Designing a minibinder against a PTS EIIA domain

A glutamate stood at the center of this site, reaching from a target helix to the binder's backbone. Around it lay a hydrophobic patch, an arginine and an acidic tail. The target was a PTS EIIA type-4 domain-containing protein from Lentilactobacillus.

Its sequence, possibly one domain of the protein, was: MISIIVGTHGNFGVELVKSAEMIFGKQDQVTSVAMAGSDSLDVVKEKFTTAINQYSNENQVLLLTDLFGGTPFNVCAQIVATDSKRFELVAGVNLGMVLESFTSLNMDVHELADHLVSSGQQAIRKFEMPKDEEDDLI

The starting design, a helical minibinder of 78 residues, was: DKEIERVAKKILENMKRLAKERRSRLFLWYYKQFKEFIEQGHLALALQIALGFAKVSGDKEAEELHEAFLAALQARNQ

Here is the predicted structure of the unmutated complex.
């Protein structure tokens, strides 16, 4: 069982989790960490550590952050460095990634992370109507 | 995973049939998106396409199939 922590600047991750739960249903293994504008790097690290300690240390943990290279990301990179078998980190979180993670809590965390990079990218699309000549595909 | 595949096949058949019956390019779009996401294993995106199709088409079978797909995905974590 994987635990998921969505850590972001402000309440973005809180709202991402709420939106994903609106669609998929409540998830006990998912929580968020909100960095306040006044939070030092150490305070953010304490918030992530507290969230991680809510879960069994036998669970792998997927860390999802907003900006690549931002403070939540840098804190999470330090956490991954302590135990790269247990922890994995993906930045650039969007709603599609959070929702997809809810479908796969029993995957290996490193495999799930690679899958979520793909899912996140595939969730970013310009709408394009099929052309009439494609009716033959039906 | 077997249940997910079974329901997904039924969703594809329902979407394809309705796209053809209604001569709807928009319904064809839903079919193509769902098929692609299922083939790539992007189950949450597939779920959203199935829900969108059920709402846009107003089809009762589409609604039931979306609910079954969601239930199958939720059961995956059990």

All structures and binding effects described here were computed, not measured. A script chose substitutions in the binder, and each variant was built on and compared with the incumbent, the best design up to that point.

We began with A44G, in the binder's third helix, where alanine touched the target's Leu99 and Glu100 and hydrogen-bonded to that glutamate through its backbone. The result was a predicted gain, and this variant became the incumbent. Glycine kept the bond, while the binder's Leu45 added its own backbone bond to Glu100 and met target Gly96 and Ser119. Removing the methyl group probably let the helix settle closer to the glutamate.

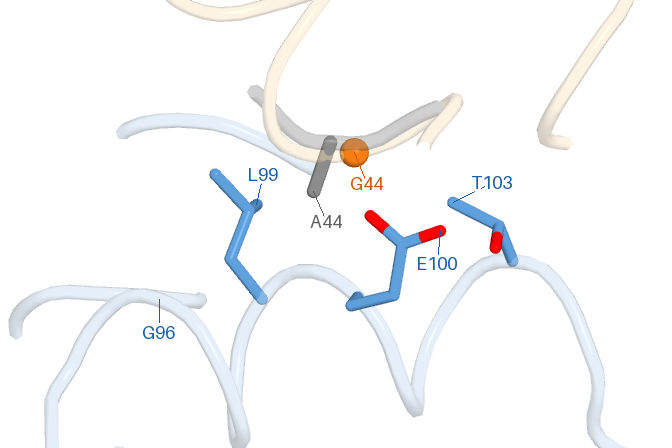
A44G is shown with the old side chain in gray, the new residue in orange, and target Gly96, Leu99, Glu100 and Thr103 in blue. Dashes in these pictures mark polar contacts in a single prediction; some don't hold up in repeat predictions, and the text doesn't count them.

In R23K+R25A+L26I+L47E, the original residues touched, respectively, the target's Ile138, its Met129 and Asp132, its Phe127, and its Ile23. The predicted loss was large, and no reliable bound arrangement emerged. Placing a charge against isoleucine and removing the salt bridge to Asp132 were both plausible causes, though neither was isolated.

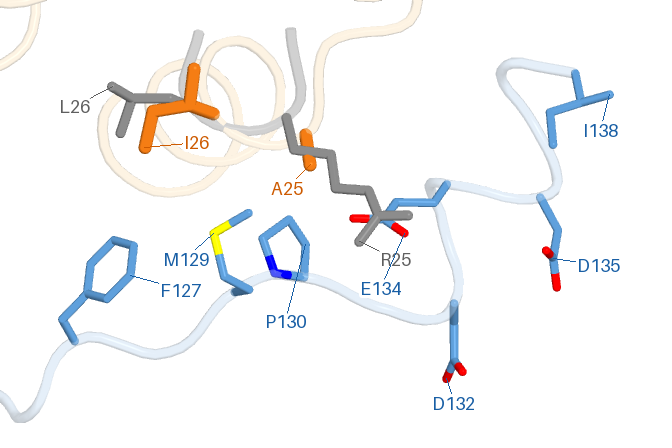
R25A and L26I are shown near target Phe127, Met129, Pro130 and Asp132.

R23Q changed only the loop arginine that rested against target Ile138. It was predicted to be harmless, without displacing the incumbent. Glutamine merely grazed Ile138, suggesting that this contact mattered little.

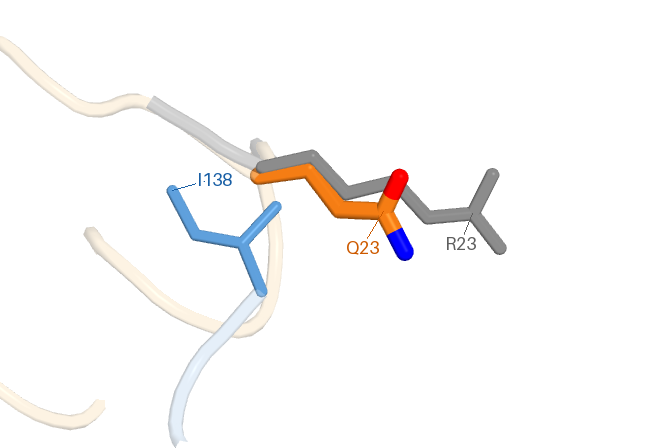
R23Q is shown beside target Ile138.

Next came R23E+L28Q+Q33E+L70N. The binder's Arg23 and Leu28 lay along the target's tail, its Gln33 hydrogen-bonded to target Arg125, and its Leu70 covered target Phe24. This variant underperformed in silico. The new Glu33 formed a salt bridge with Arg125 and Asn70 bonded to Phe24's backbone, but binder positions 70 and 73 both stopped packing against that phenylalanine. The polar bonds may not have repaid the lost hydrophobic contact.

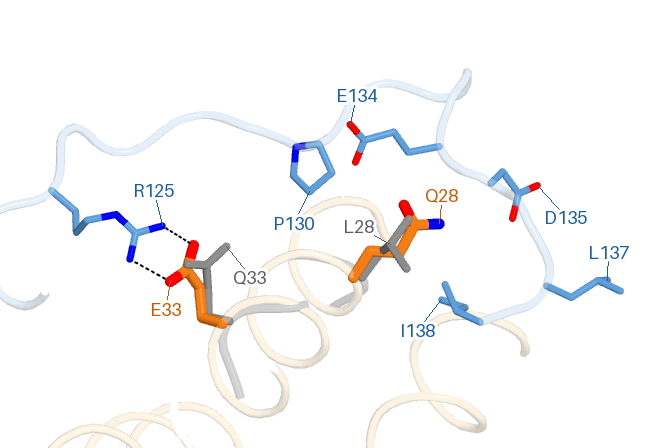
L28Q and Q33E are shown with target Arg125, Pro130, Leu137 and Ile138.

L26M+H42F+Q48Y+L73I replaced leucines touching target Phe127 and Phe24, a glutamine skimming target Ile23 and Leu99, and a histidine hydrogen-bonded to target Ser118 and Ser119. Predicted binding was essentially unchanged. The binder's Phe42 filled the histidine's place without its hydrogen bonds, while Tyr48 leaned on target Ile23 and Ile73 also reached target Thr103. Added packing may have balanced the lost bonds.

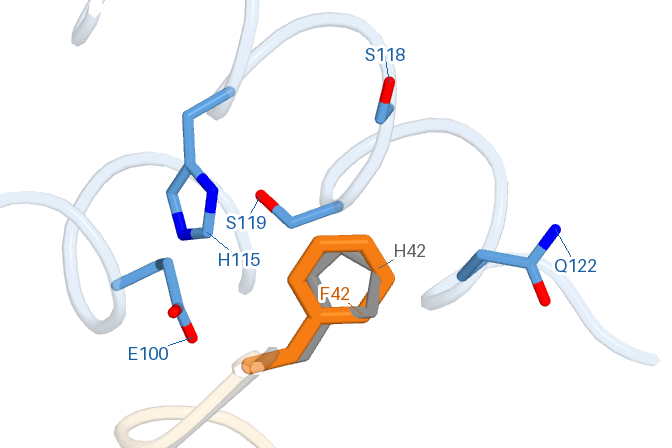
H42F is shown among target Glu100, His115, Ser118, Ser119 and Gln122.

K16I altered a first-helix lysine that lay against target Leu137. The substitution was computed to be neutral. Isoleucine hardly reached the leucine, while binder Arg25 gained a hydrogen bond to the backbone of target Pro130.

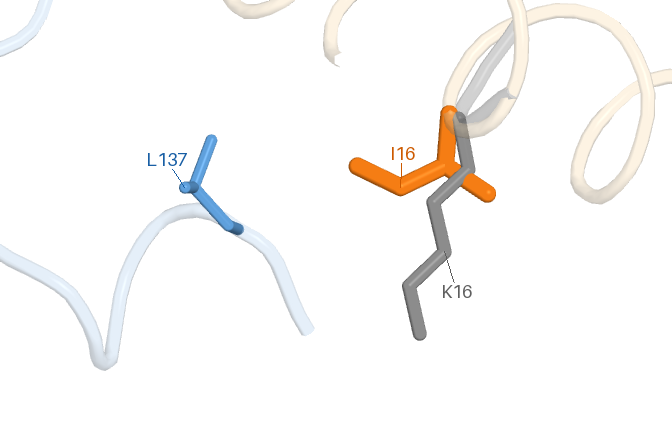
K16I is shown beside target Leu137.

K16V put a smaller branched residue in place of that same lysine beside target Leu137. Neither gain nor loss was predicted. The contacts mirrored those with isoleucine, so this position seemed to contribute little.

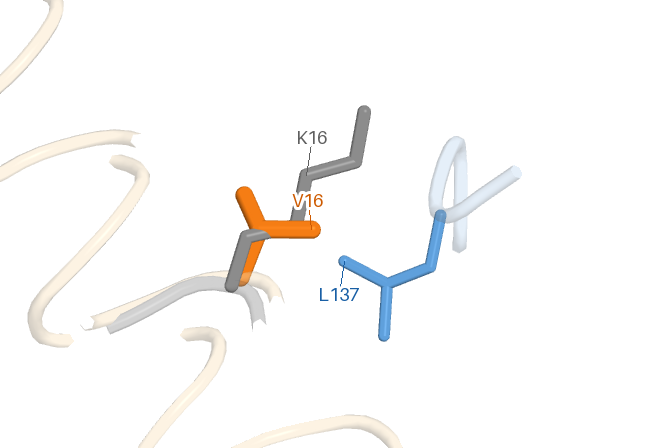
K16V is shown beside target Leu137.

With Q40K, the change fell on a second-helix glutamine at the fringe of target Gln122 and Arg125. The variant matched the incumbent in silico. Lysine only brushed target His115 and Gln122, probably too lightly for its charge to matter.

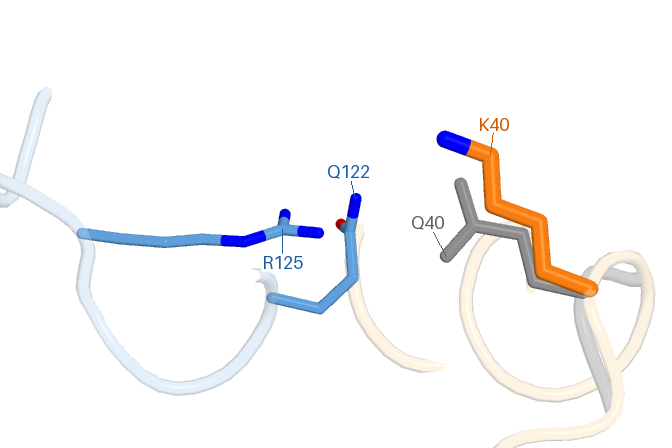
Q40K is shown near target Gln122 and Arg125.

Q40D+L45V+L70F+N77M changed that glutamine and three more engaged binder residues. Leu45 nestled among target Gly96, Ser119, Gln122 and Ala123, Leu70 met target Phe24, and Asn77 bonded to the backbone of target Phe102 and Leu105. The set was predicted to be severely harmful, and the complex could not be modelled with confidence. Valine's shorter reach and methionine's lack of an amide were possible reasons.

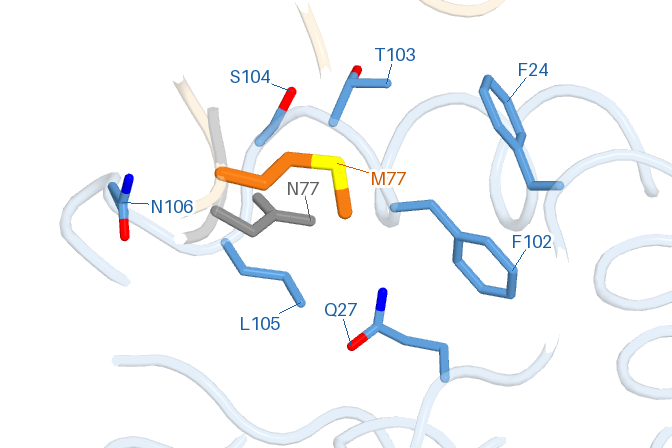
N77M is shown with target Phe24, Gln27, Phe102 and Leu105.

Q48G removed the third-helix side chain that skimmed target Ile23 and Leu99. It was computed to be favorable and joined A44G in the incumbent. Glycine made no lasting contact with the target, and binder Arg25 gained its bond to target Pro130's backbone. Because that bond had also appeared in neutral variants, the contacts did not explain the gain.

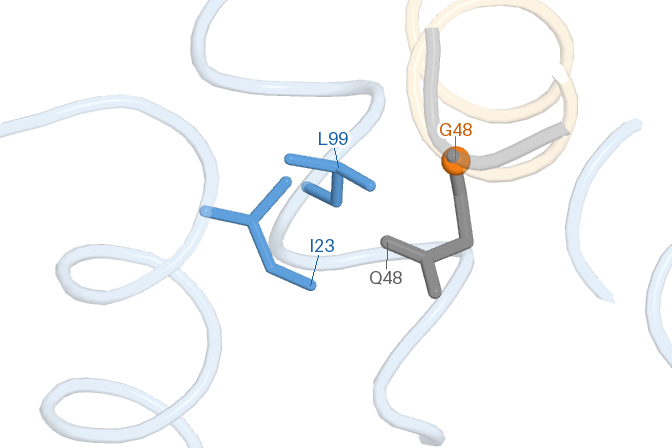
Q48G is shown near target Ile23 and Leu99.

In L28N+E36P+L51I+L73W, the outgoing glutamate formed a salt bridge with target Arg125, and the leucines contacted the target's tail, Ile23 and Phe24, respectively. The combination was predicted to impair binding greatly. The bridge vanished, the binder's Ile51 scarcely reached Ile23, and its Leu45 lost the backbone bond to target Glu100, although Trp73 found additional partners. Proline may also have distorted the second helix.

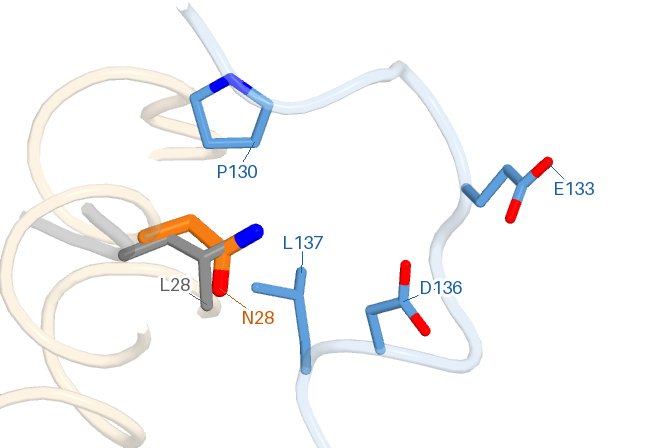
L28N is shown with target Pro130, Glu133, Asp136 and Leu137.

F27A trimmed a second-helix phenylalanine that had no persistent target contact. It was predicted to be harmless, and the incumbent stayed. Alanine also sat clear of the target, while contacts from binder Lys16 to target Leu137 and binder Leu26 to target Phe127 lapsed at no apparent cost.

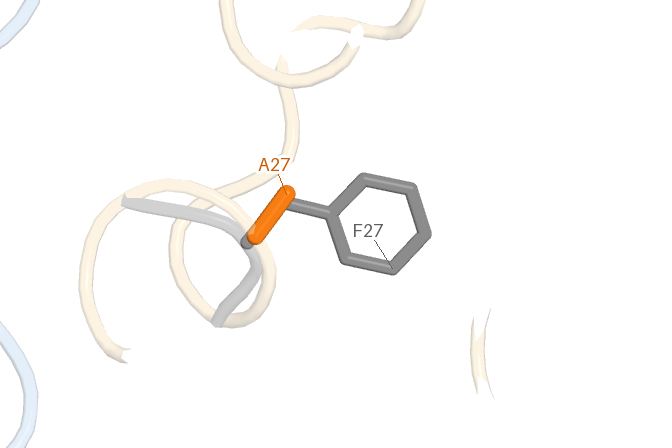
F27A is shown with no target residue close enough to draw.

R22E reversed the charge of a first-helix residue that likewise lacked a steady partner. The computed outcome was a tie. Glutamate remained outside the interface, and binder Arg25 lost its bond to target Pro130, which again suggested that this bond counted for little.

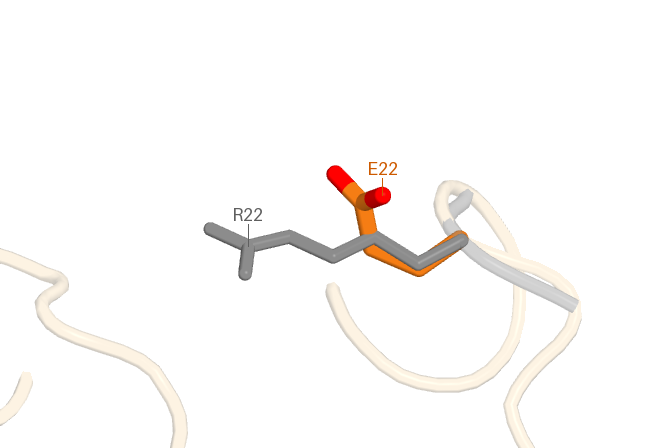
R22E is shown with no target residue in range.

F37L replaced an aromatic ring lying against target Arg125. Predicted binding held level. Leucine made only glancing contact with the arginine, so the ring appeared dispensable.

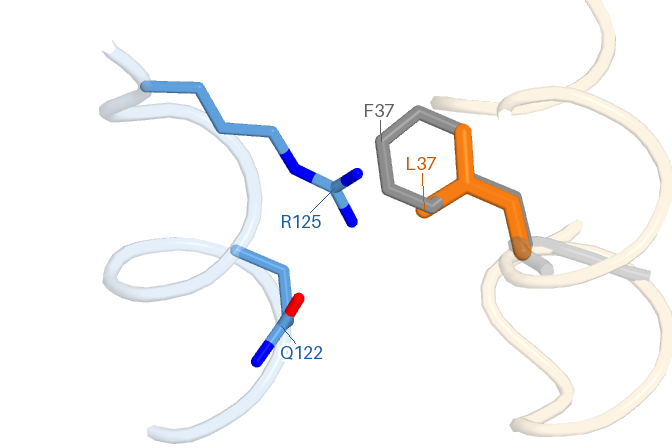
F37L is shown near target Gln122 and Arg125.

R25Y exchanged the arginine that touched target Met129 and bonded to target Pro130's backbone. This variant performed on a par with the incumbent in silico. Tyrosine retained the Met129 contact and hydrogen-bonded to target Asp132, so another large side chain with a polar tip could apparently serve.

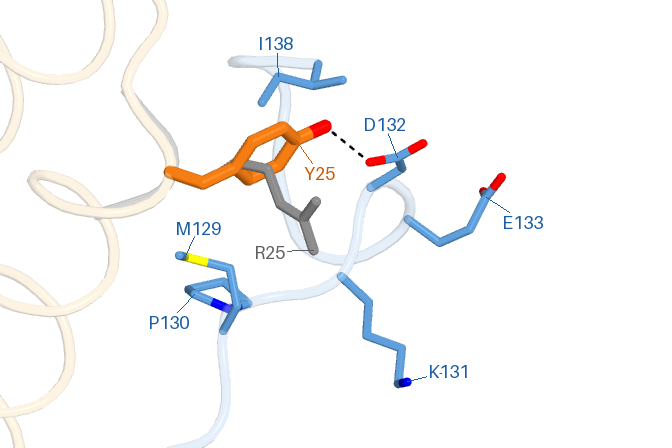
R25Y is shown with target Met129, Pro130 and Asp132.

Then came A19L+E36D+G44T+N77M. In the binder, Ala19 grazed target Leu137, Glu36 paired with target Arg125, Gly44 bonded to target Glu100, and Asn77 held the backbone of target Phe102 and Leu105. The set was computed to be strongly unfavorable. Aspartate preserved the salt bridge and threonine added bonds to Glu100, but the binder's Gly41 and His42 lost hold of target His115, and methionine traded hydrogen bonds for packing. Bulk at position 44 may have shifted the adjoining loop. N77M, now present in two large losses, was also suspect.

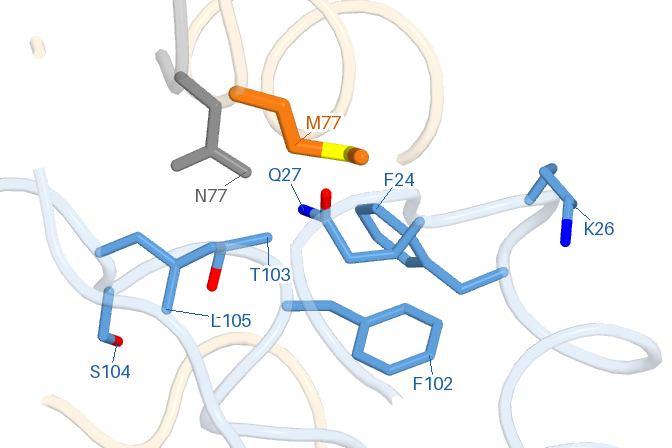
N77M is shown with target Phe24, Gln27, Phe102, Thr103 and Leu105.

K9P+K10E+F27A+K32L changed three residues without stable target contacts and a lysine, Lys32, that rested on target Pro130. It was predicted to improve binding, and all four substitutions entered the incumbent. The new Leu32 lay against target Pro130 and Glu134, binder Arg25 gained a salt bridge to target Asp135, and binder Lys20 met target Ile138. Leucine may have given the tail a better nonpolar seat. F27A alone had been neutral, but the other three were never separated.

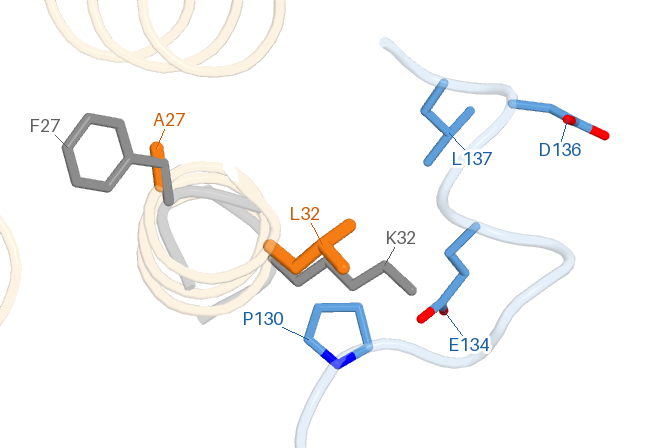
K32L and F27A are shown with target Pro130, Glu134, Asp136 and Leu137.

L47W enlarged a third-helix leucine that sat against target Ile23. A large predicted loss followed. Tryptophan spread across target Ile23, Phe24 and Leu99, but binder Leu51 lost its contact with Ile23. The ring probably crowded a closely fitted patch, so touching more residues did not mean fitting better.

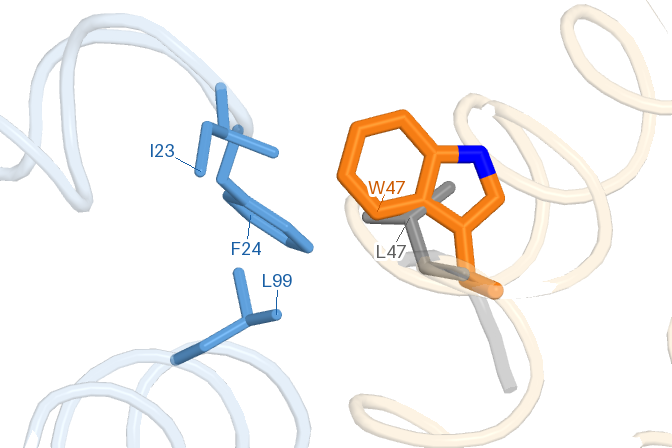
L47W is shown with target Ile23, Phe24 and Leu99.

Q33A removed the amide that hydrogen-bonded to target Arg125. It was predicted to be harmless and was not carried forward. Alanine had no regular partner, and the salt bridge from binder Glu36 perhaps sufficed to hold the arginine.

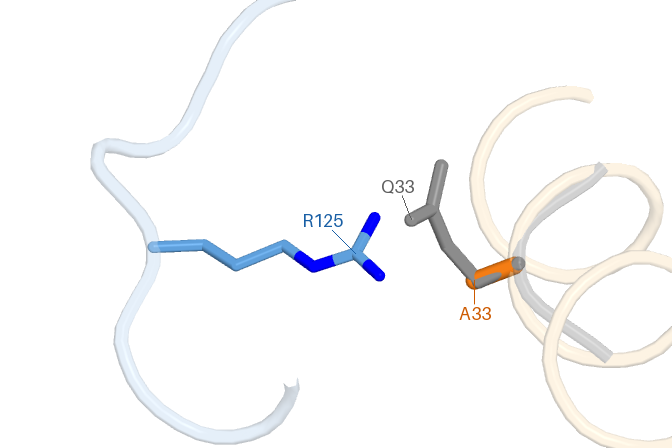
Q33A is shown beside target Arg125.

The best design overall therefore carried K9P+K10E+F27A+K32L+A44G+Q48G. It far outperformed the starting design in silico, and its interface was modelled with confidence.

Its sequence was: DKEIERVAPEILENMKRLAKERRSRLALWYYLQFKEFIEQGHLGLALGIALGFAKVSGDKEAEELHEAFLAALQARNQ

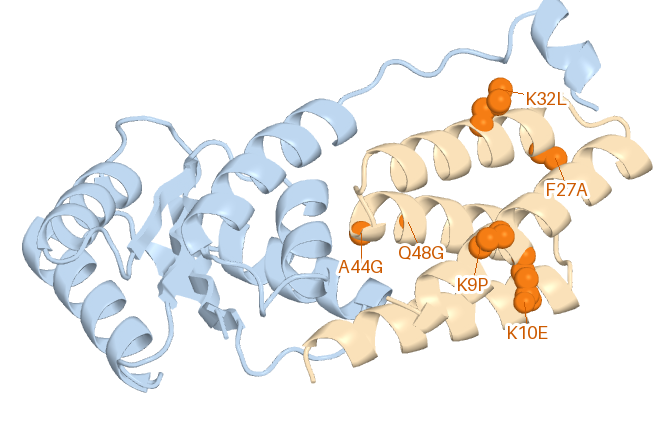
The whole final complex is shown with the target in pale blue, the binder in pale orange, and side chains that differ from the start as orange spheres.

So what did this target want? At its Glu100, the predictions favored a close approach by the backbone of binder residues 43 to 45, with glycine at 44 and leucine retained at 45. Glycine was also favored at binder position 48, for unclear reasons. Over the target's Ile23 and Phe24, the preferred designs kept medium-sized hydrophobic residues, the binder's Leu47, Leu51, Leu70 and Leu73. They also kept binder Asn77 for bonding to the target's backbone and Glu36 opposite target Arg125, though neither was tested alone.

Along the target's tail, the predictions favored a design with binder leucines at 28 and 32 around target Pro130, and a large, polar-tipped residue at binder position 25 near the aspartates. Binder positions 16, 22, 23, 27, 33, 37 and 40 tolerated the single substitutions tried. The clearest thing to avoid was tryptophan at 47. With less certainty, because they came in combinations, the predictions also disfavored a charge at 47, proline at 36, threonine at 44, valine at 45, a polar residue at 70 and methionine at 77.